Side-chain recognition of D-ribose pyranase by an antibody Fv

The target was D-ribose pyranase from Yersinia pseudotuberculosis serotype IB. Its site combined a helical surface with a neighbouring loop and strand.

Target sequence: MKKGVLLNADISAVISRLGHTDQIVIGDAGLPIPATTTRIDLALTRGVPGFLQVVDVVTQEMQVENAYLAEEIVKNNPQLHEALLVLLTQLEQRQENQIALRYISHEAFKEQTKQSRAVIRSGECSPFANIILGSGVTF

Starting Fv: VH: QVQLVQSGAEVKKPGASVKVSCKASGYTFTSYMMHWVRQAPGQGLEWMGYIFPKQGLAKYNEKFKGKATMTSDTSASTAYMELSSLRSDDTAVYYCARAYSPEPLLGDYWGQGTTVTVSS VL: DIVMTQSPSTLSASVGDRVTITCKASQSVSDFLAWYQQKPGKAPKLLISDASTLQSGVPSRFSGSGSGTEFTLTISSLQPDDFATYFCQQYLSRPLTFGQGTKLEIK

Predicted complex (target, then binder):
């Protein structure tokens, strides 16, 4: 049995293969997932697993140097947005780095998703609960 | 009524440190981020960072990393900012600002400001 | 860092005048732009969020417009209480950055 908190085999395999600047996406239940990218579907039912829970678990195993959010999250999902800022700040302290956070249009977000190594689908049903995570290095 | 009351003016010598306080009333202190902003004499505004009082978790503008330390005391509904190794160019008015709920990266209520003067 | 450049630096005007203050961003900030008013010895006061959304209690003679890289604050008919310094602020990207300010003076 793995000793860390991330037990999912498909996610673990993707993270183990990430090179510097490679990207993965964690999305809500409604995010369109391009046919050309690996889909890792965790959604069991509405709200399970939650978006923030998935981000928290994945980022315990992944070194993150940048992140992208849709601009629309700020006005349309302010409570999740604030919780995500807390989570990212905790991650920065754990990693001893600064994560470059960028806001882009939802349309640009969907385009950039096409280049990701995988899209991890959560059960989250609140709007614009999607993040692109860019891989960093520990050295 | 939302109020942010800051500590009084300070005069310090180079190399000293100063701790500015910002006491909040009229709202739930732990439910809002708190920004810190400085204004050098005759100059514009400069964002220093924010703190999440509930977690005690601070995010700094890189320019002030190592200069500023932001903390909170939830039992006193008070945010603090400490400036270390003061230099003459740290002379400024320092403001706390409560996050504006619809747009938490903005400040809607501001403290009156604390003047810190660093002179030999 | 996104640099916010205001123009003019100083503006002289009379009561009743229409004035316009411009703010330019070094890269697009979409509509994530706020305007603040600051009177001497006082803290800044938030006037406008989202480039054009007037805050509660702000007189309707104030308006904001623009998106992307160019923004304006307009005061349609100056009142004595409006002589102050005005700052724009972007909040799309960290670090949060302000313009240098525009001082509005009585002519």
């Amino acid at each position: 049995m793995k000793k860390g908190v991330l037990l999912n085999a498909d996610i673990s395999a993707v993270i183990s293969r990430l090179g510097h600047t490679d990207q993965i996406v964690i999305g809500d239940a409604g995010l369109p997932i391009p046919a050309t990218t690996t889909r890792i579907d965790l959604a069991l039912t509405r709200g399970v697993p939650g978006f923030l829970q998935v981000v928290d678990v994945v980022t315990q195993e992944m070194q993150v140097e940048n992140a992208y959010l849709a601009e629309e999250i700020v006005k349309n999902n302010p409570q999740l947005h604030e919780a995500l800022l807390v989570l990212l700040t905790q991650l920065e302290q754990r990693q001893e780095n600064q994560i470059a956070l960028r806001y882009i249009s939802h349309e640009a977000f969907k385009e950039q998703t096409k280049q990701s190594r995988a899209v991890i689908r959560s059960g989250e049903c609140s709007p614009f609960a999607n993040i692109i995570l860019g891989s960093g290095v520990t050295f | 009524q939302v109020q942010l009351v800051q500590s009084g003016a300070e005069v310090k010598k180079p190399g000293a440190s100063v701790k500015v306080s910002c006491k909040a009333s009229g709202y739930t202190f732990t439910s809002y981020m708190m920004h810190w902003v400085r204004q050098a004499p005759g100059q514009g505004l400069e964002w220093m960072g924010y703190i999440f009082p509930k977690q005690g978790l601070a995010k700094y503008n890189e320019k002030f990393k190592g200069k500023a330390t932001m903390t909170s005391d939830t039992s006193a509904s008070t945010a603090y900012m400490e400036l270390s190794s003061l230099r003459s160019d740290d002379t400024a008015v320092y403001y706390c600002a409560r996050a504006y709920s619809p747009e938490p990266l903005l400040g809607d209520y501001w403290g009156q400001g604390t003047t810190v003067t660093v002179s030999s | 860092d996104i640099v916010m450049t205001q123009s003019p630096s100083t503006l002289s005007a009379s009561v009743g005048d229409r004035v316009t203050i411009t703010c330019k961003a070094s890269q697009s900030v979409s509509d994530f732009l706020a305007w603040y008013q600051q009177k001497p010895g006082k803290a800044p006061k938030l006037l406008i969020s989202d480039a054009s959304t007037l805050q509660s209690g702000v007189p309707s003679r104030f308006s904001g417009s623009g998106s992307g890289t160019e923004f304006t604050l307009t005061i349609s008919s100056l009142q004595p209480d409006d002589f102050a310094t005005y700052f724009c602020q972007q909040y799309l990207s960290r670090p949060l950055t302000f313009g240098q300010g525009t001082k509005l003076e009585i002519k």

Every structure here was predicted, and every statement about binding came from those models, with nothing measured. Binder residues carry H: or L: for the heavy or light chain, and target residues have no prefix. Numbering is sequential along each chain.

The helical surface included residues from E71 to Q93, the loop held Q98, and the strand presented L101, R102 and Y103. Each mutant was built on and compared with the baseline, the best design so far.

(1) H:L57→T + L:L92→I replaced leucines touching Q90 and Y103, respectively. In predicted binding, the mutant was slightly inferior to the baseline. Both contacts survived and threonine added T89, but the salt bridge between L:D31 and K75 disappeared, which may explain the small cost.

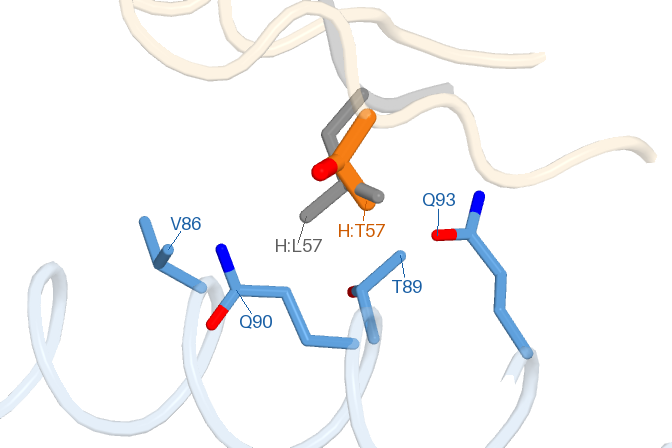
H:L57→T beside V86, T89, Q90 and Q93, with the old side chain gray, the new one orange and target residues blue. Each close-up shows one of several predicted models, with close polar atoms joined by dashes; the text follows the consensus of the predictions, so the two can differ.

(2) H:L57→V + H:E103→G altered residues lying against Q90 and K75. With both applied, predicted binding was about maintained. Valine met T89 and Q93, while glycine only grazed E82. Contacts gained and lost elsewhere may have balanced out.

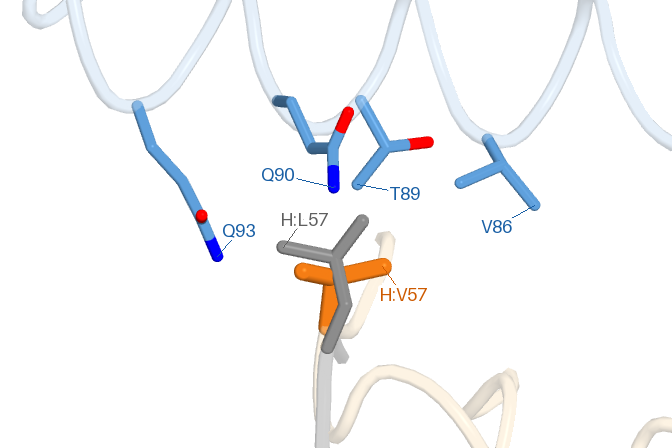
H:L57→V with T89, Q90 and Q93.

(3) L:S93→Q lengthened a side chain that had scarcely reached R102. The complex was predicted to form far more readily, and the mutant became the baseline. Glutamine lay against R102 and Y103 and hydrogen-bonded to the Y103 backbone. Its length probably let it engage a part of the strand beyond serine's reach.

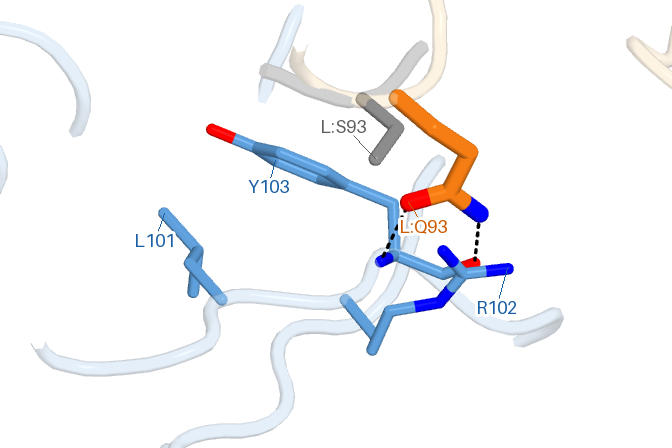
L:S93→Q beside L101, R102 and Y103.

(4) H:E103→G + H:P104→I replaced a glutamate touching K75 and a proline brushing H81 and E82. The pair made the binder superior in predicted binding and was carried forward. The glycine backbone hydrogen-bonded to H81 and E82, and isoleucine just reached V74. A more flexible loop may have settled closer to the helix, though neither substitution could be credited alone.

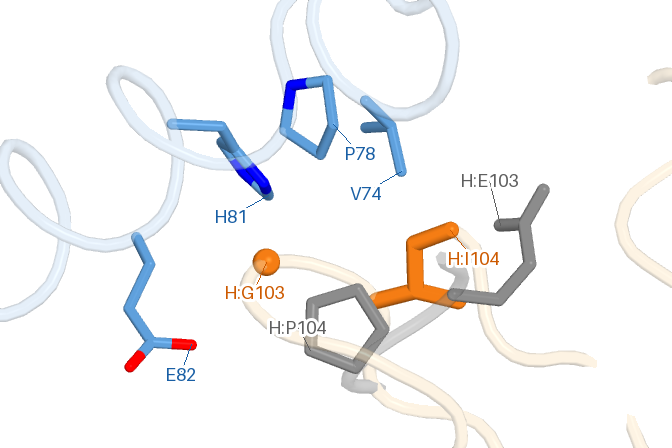
H:E103→G + H:P104→I near V74, H81 and E82, with the old binder overlaid on the new pose.

(5) H:L57→T + H:G103→N + L:Q93→Y changed the leucine on T89 and Q90, the glycine bonded to H81 and E82, and the glutamine bonded to Y103. Predicted binding was greatly reduced. The binder could not be placed reliably, so no contacts could explain the loss.

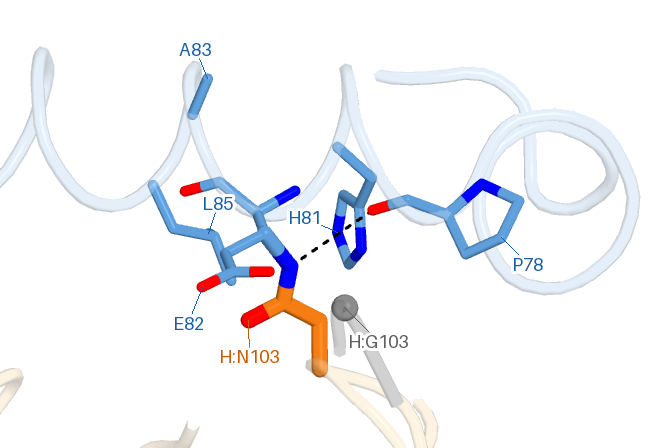
H:G103→N near P78, H81, E82 and L85.

(6) H:G103→F put a ring on the residue whose backbone bonded to H81 and E82. The complex was expected to form less readily. Phenylalanine touched P78, Q79 and E82, but both hydrogen bonds were gone. Close backbone approach apparently mattered more here than added packing.

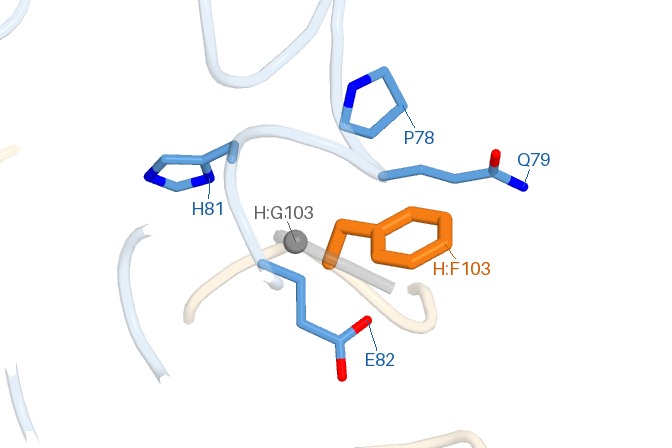
H:G103→F with P78, Q79, H81 and E82.

(7) H:Y100→A + H:G107→L + L:L96→P changed three residues without persistent target contacts. In modelled binding the mutant surpassed the baseline, which it replaced. The new residues also stayed clear of the target, but H:P102 now rested on P78, Q79 and E82. Together they may have reshaped or repositioned the third heavy-chain binding loop, CDR-H3.

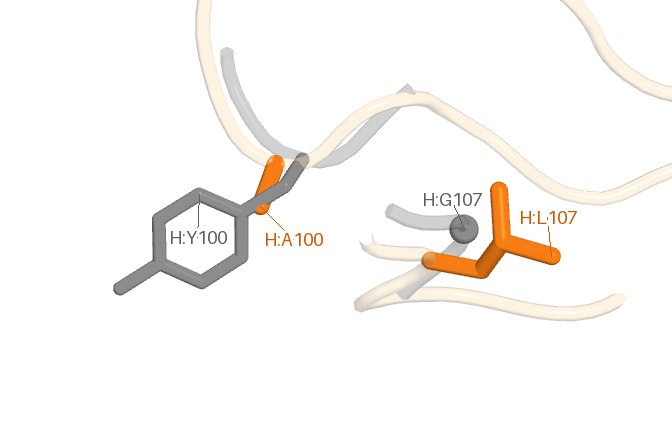
H:Y100→A + H:G107→L, with no target residue close enough to draw.

(8) H:P102→K + H:G103→Q + L:L92→K replaced that newly seated proline, the glycine bonded to H81 and E82, and a leucine on E71 and Y103. With these applied, computed binding fell sharply. L:K92 formed a salt bridge with E71, but H:K102 kept only P78, and H:Q103 traded the hydrogen bonds for contact with K75. The loop's lost fit probably outweighed the new charge pair.

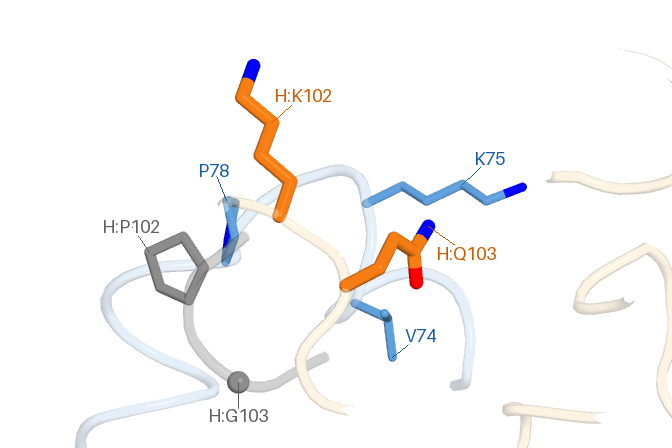
H:P102→K + H:G103→Q near V74, K75 and P78, with the old binder overlaid on the new pose.

(9) H:I104→D put a charge in place of a hydrophobic side chain touching V74. The complex was predicted to form about as readily. Aspartate only skimmed V74, and H:G103 lost its bond to E82, suggesting that neither contact was essential.

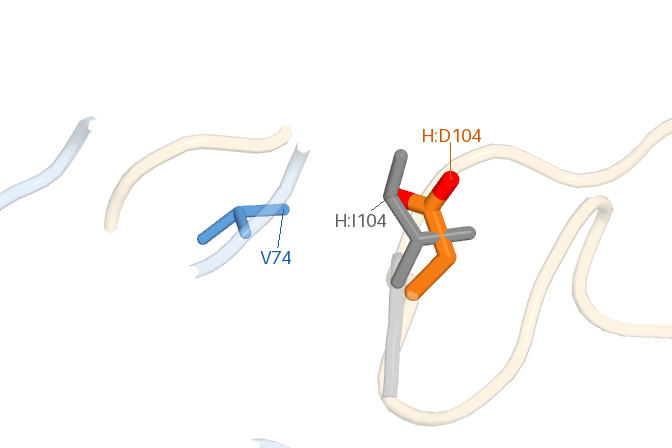
H:I104→D beside V74.

(10) L:R94→I removed an arginine lying against L85 and L101. In predicted binding, the mutant was on par with the baseline. Isoleucine hardly reached L101, but new contacts from H:Y60 and H:K65 to Q98 may have compensated.

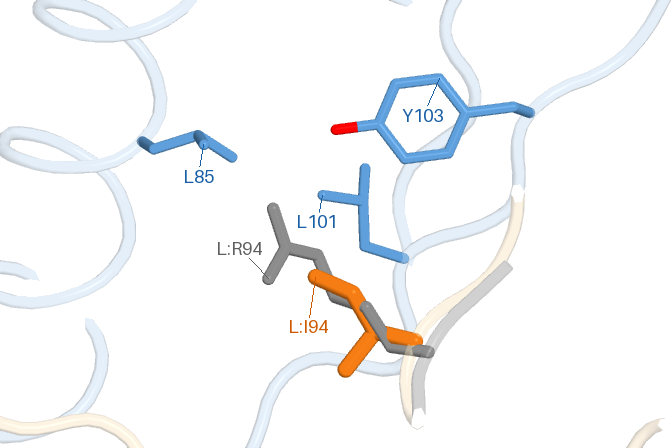
L:R94→I with L85, L101 and Y103.

(11) H:P102→W replaced the proline on P78, Q79 and E82. With tryptophan there, predicted binding was reduced. It merely brushed V74 and K75, and neighbouring residues lost contacts with E82 and V74. The large ring apparently could not sit where compact proline had.

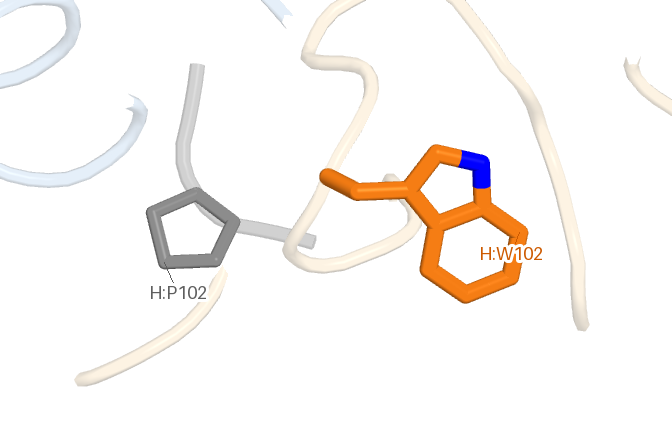
H:P102→W, with the old binder overlaid on the new pose and no target residue close enough to draw.

(12) H:P102→Y + L:L92→W exchanged the same proline and the leucine on E71 and Y103 for aromatics. The complex was expected to form far less readily. Tryptophan kept both partners and added the target's I104, whereas tyrosine only grazed V74, K75 and P78. Losing proline's fit was again a likely cause, although tryptophan may have contributed.

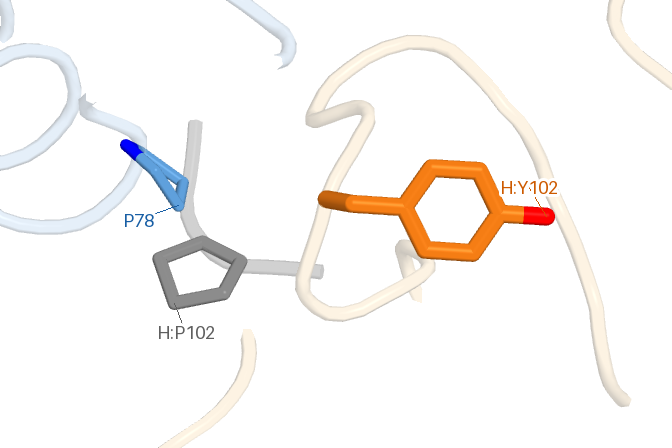
H:P102→Y near P78, with the old binder overlaid on the new pose.

(13) H:I104→Q + L:T53→S + L:Q93→G changed the isoleucine on V74, a threonine without lasting contact, and the glutamine bonded to Y103. The mutant was inferior in modelled binding. H:Q104 still touched V74, while neither new light-chain residue engaged the target. The missing bond to the strand seemed the likeliest cost.

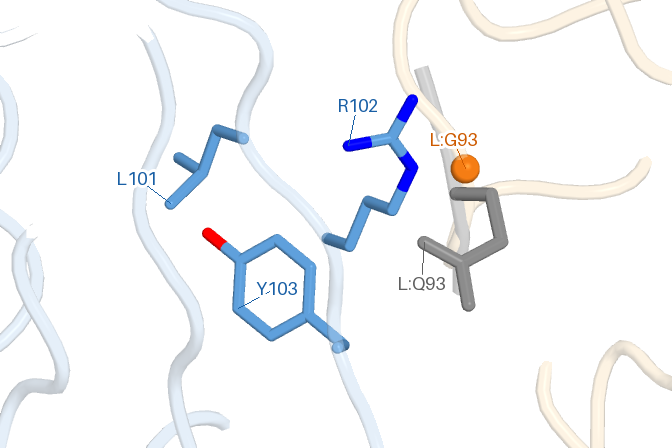
L:Q93→G near L101, R102 and Y103.

(14) L:Q93→E swapped the amide bonded to Y103 for an acid of similar shape. With it applied, predicted binding was about maintained, and the baseline kept glutamine. Glutamate preserved the backbone bond and added a salt bridge with R102, suggesting that reach and hydrogen bonding counted for more than the extra charge.

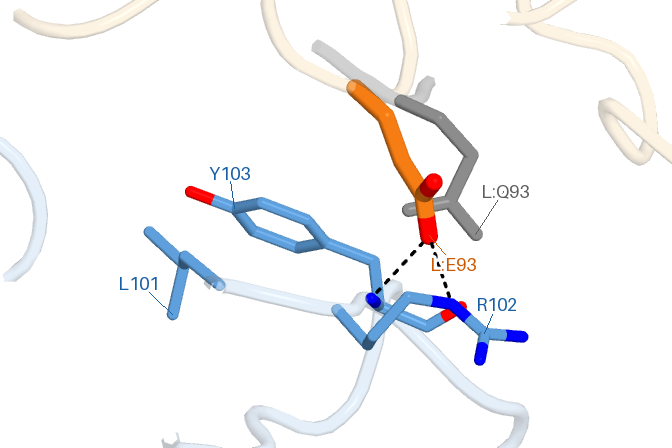
L:Q93→E beside L101, R102 and Y103.

(15) H:Q55→H + H:A99→G + L:Q93→Y replaced a glutamine on V86, an alanine without stable contact, and the glutamine bonded to Y103. The complex was predicted to form much less readily. The binder adopted a different pose, with histidine bonded to E82 and tyrosine against the target's A100. Tyrosine may have been too bulky to maintain the strand bond, though its effect was not isolated.

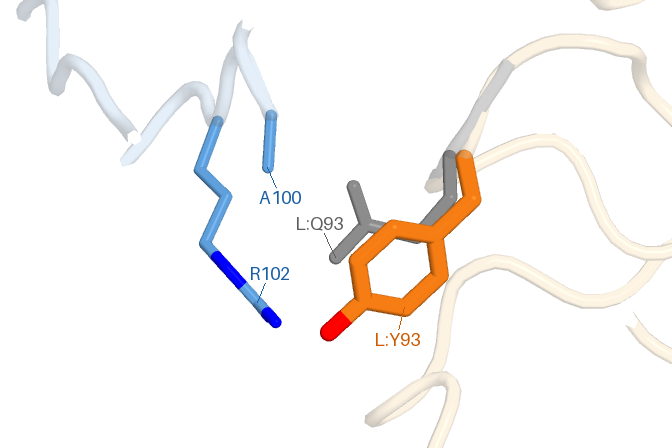
L:Q93→Y near A100 and R102, with the old binder overlaid on the new pose.

(16) H:G103→Y + L:F32→L altered the glycine bonded to H81 and E82 and a ring covering E71, V74 and K75. In computed binding, the mutant fell below the baseline. Both new side chains touched V74 and K75, but the backbone bonds vanished and H:P102 left Q79 and E82. Bulk in place of glycine probably displaced the loop.

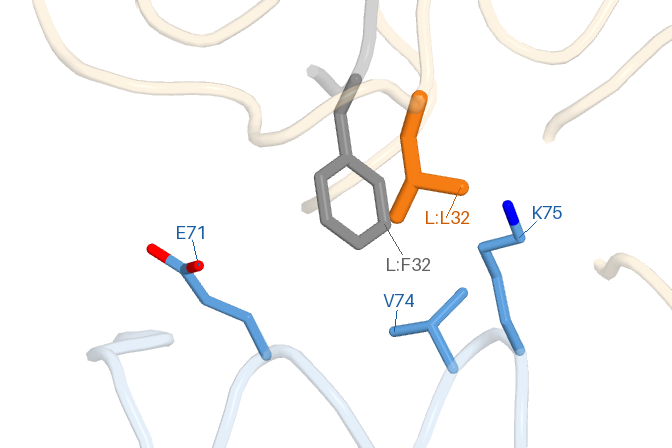
L:F32→L with E71, V74 and K75.

(17) H:A100→K + H:I104→D + H:L105→F changed the isoleucine on V74 and two residues lacking regular contacts. Predicted binding was slightly reduced. Aspartate brushed V74, and the other two remained unengaged. Since aspartate alone had been tolerated, its companions may have shifted the interface, which lost packing at K75, L85 and T89.

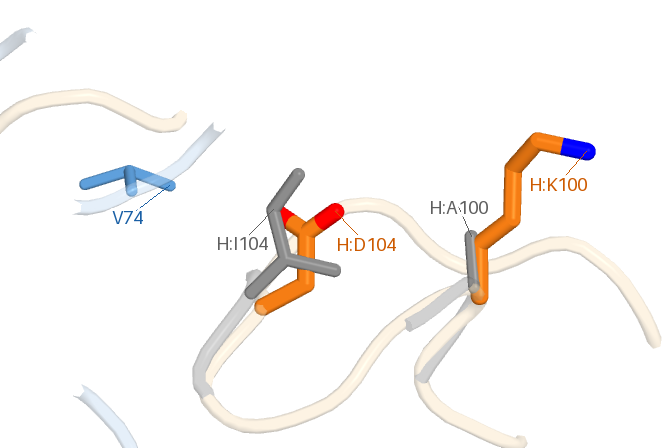
H:I104→D + H:A100→K, shown with V74.

(18) H:L57→V + H:I104→P + L:Q93→R replaced the leucine on V86, T89 and Q90, the isoleucine on V74, and the glutamine bonded to Y103. The complex was expected to form far less readily. Arginine kept that bond and paired with E71, but valine retained only T89. H:P104 met H81 and L85 while H:P102 lost all three partners, so a poorer fit along the helical surface probably dominated.

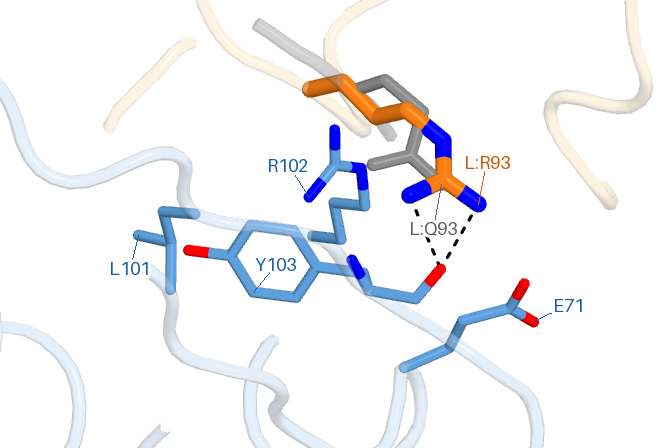
L:Q93→R with E71, R102 and Y103.

The best design was mutant 7, which carried H:Y100→A + H:E103→G + H:P104→I + H:G107→L + L:S93→Q + L:L96→P. Its interface was modelled with confidence, and its predicted binding was far better than that of the starting Fv.

Final Fv: VH: QVQLVQSGAEVKKPGASVKVSCKASGYTFTSYMMHWVRQAPGQGLEWMGYIFPKQGLAKYNEKFKGKATMTSDTSASTAYMELSSLRSDDTAVYYCARAASPGILLLDYWGQGTTVTVSS VL: DIVMTQSPSTLSASVGDRVTITCKASQSVSDFLAWYQQKPGKAPKLLISDASTLQSGVPSRFSGSGSGTEFTLTISSLQPDDFATYFCQQYLQRPPTFGQGTKLEIK

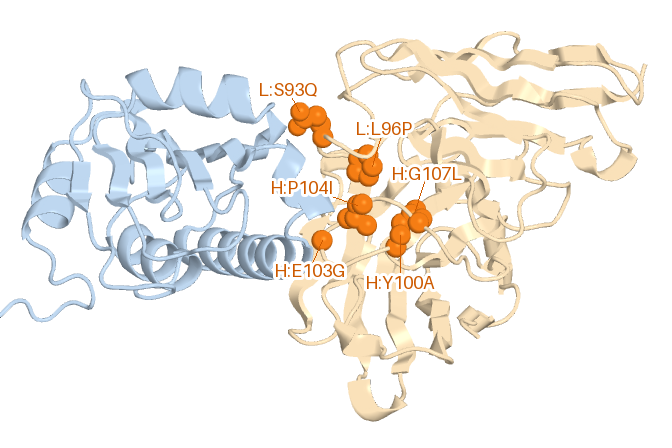
The final complex, with the target pale blue, the binder pale orange and side chains that differ from the start as orange spheres.

The predictions favored a binder anchored on both the strand and the helical surface. At L:93, glutamine or glutamate reached the Y103 backbone. In CDR-H3, proline at H:102 fitted against P78, Q79 and E82, while glycine at H:103 brought its backbone to H81 and E82. H:A100, H:L107 and L:P96 helped as a group, apparently indirectly.

Around these anchors, H:F52, H:L57, L:F32 and L:L92 supplied hydrophobic packing, L:D31 and L:D50 paired with K75, and H:K59 paired with E92, although none was varied alone. H:104 tolerated aspartate, and L:94 tolerated isoleucine. The predictions disfavored large side chains at H:102 and H:103, as well as the combinations that put glycine, tyrosine or arginine at L:93. Added salt bridges did not make up for a displaced CDR-H3.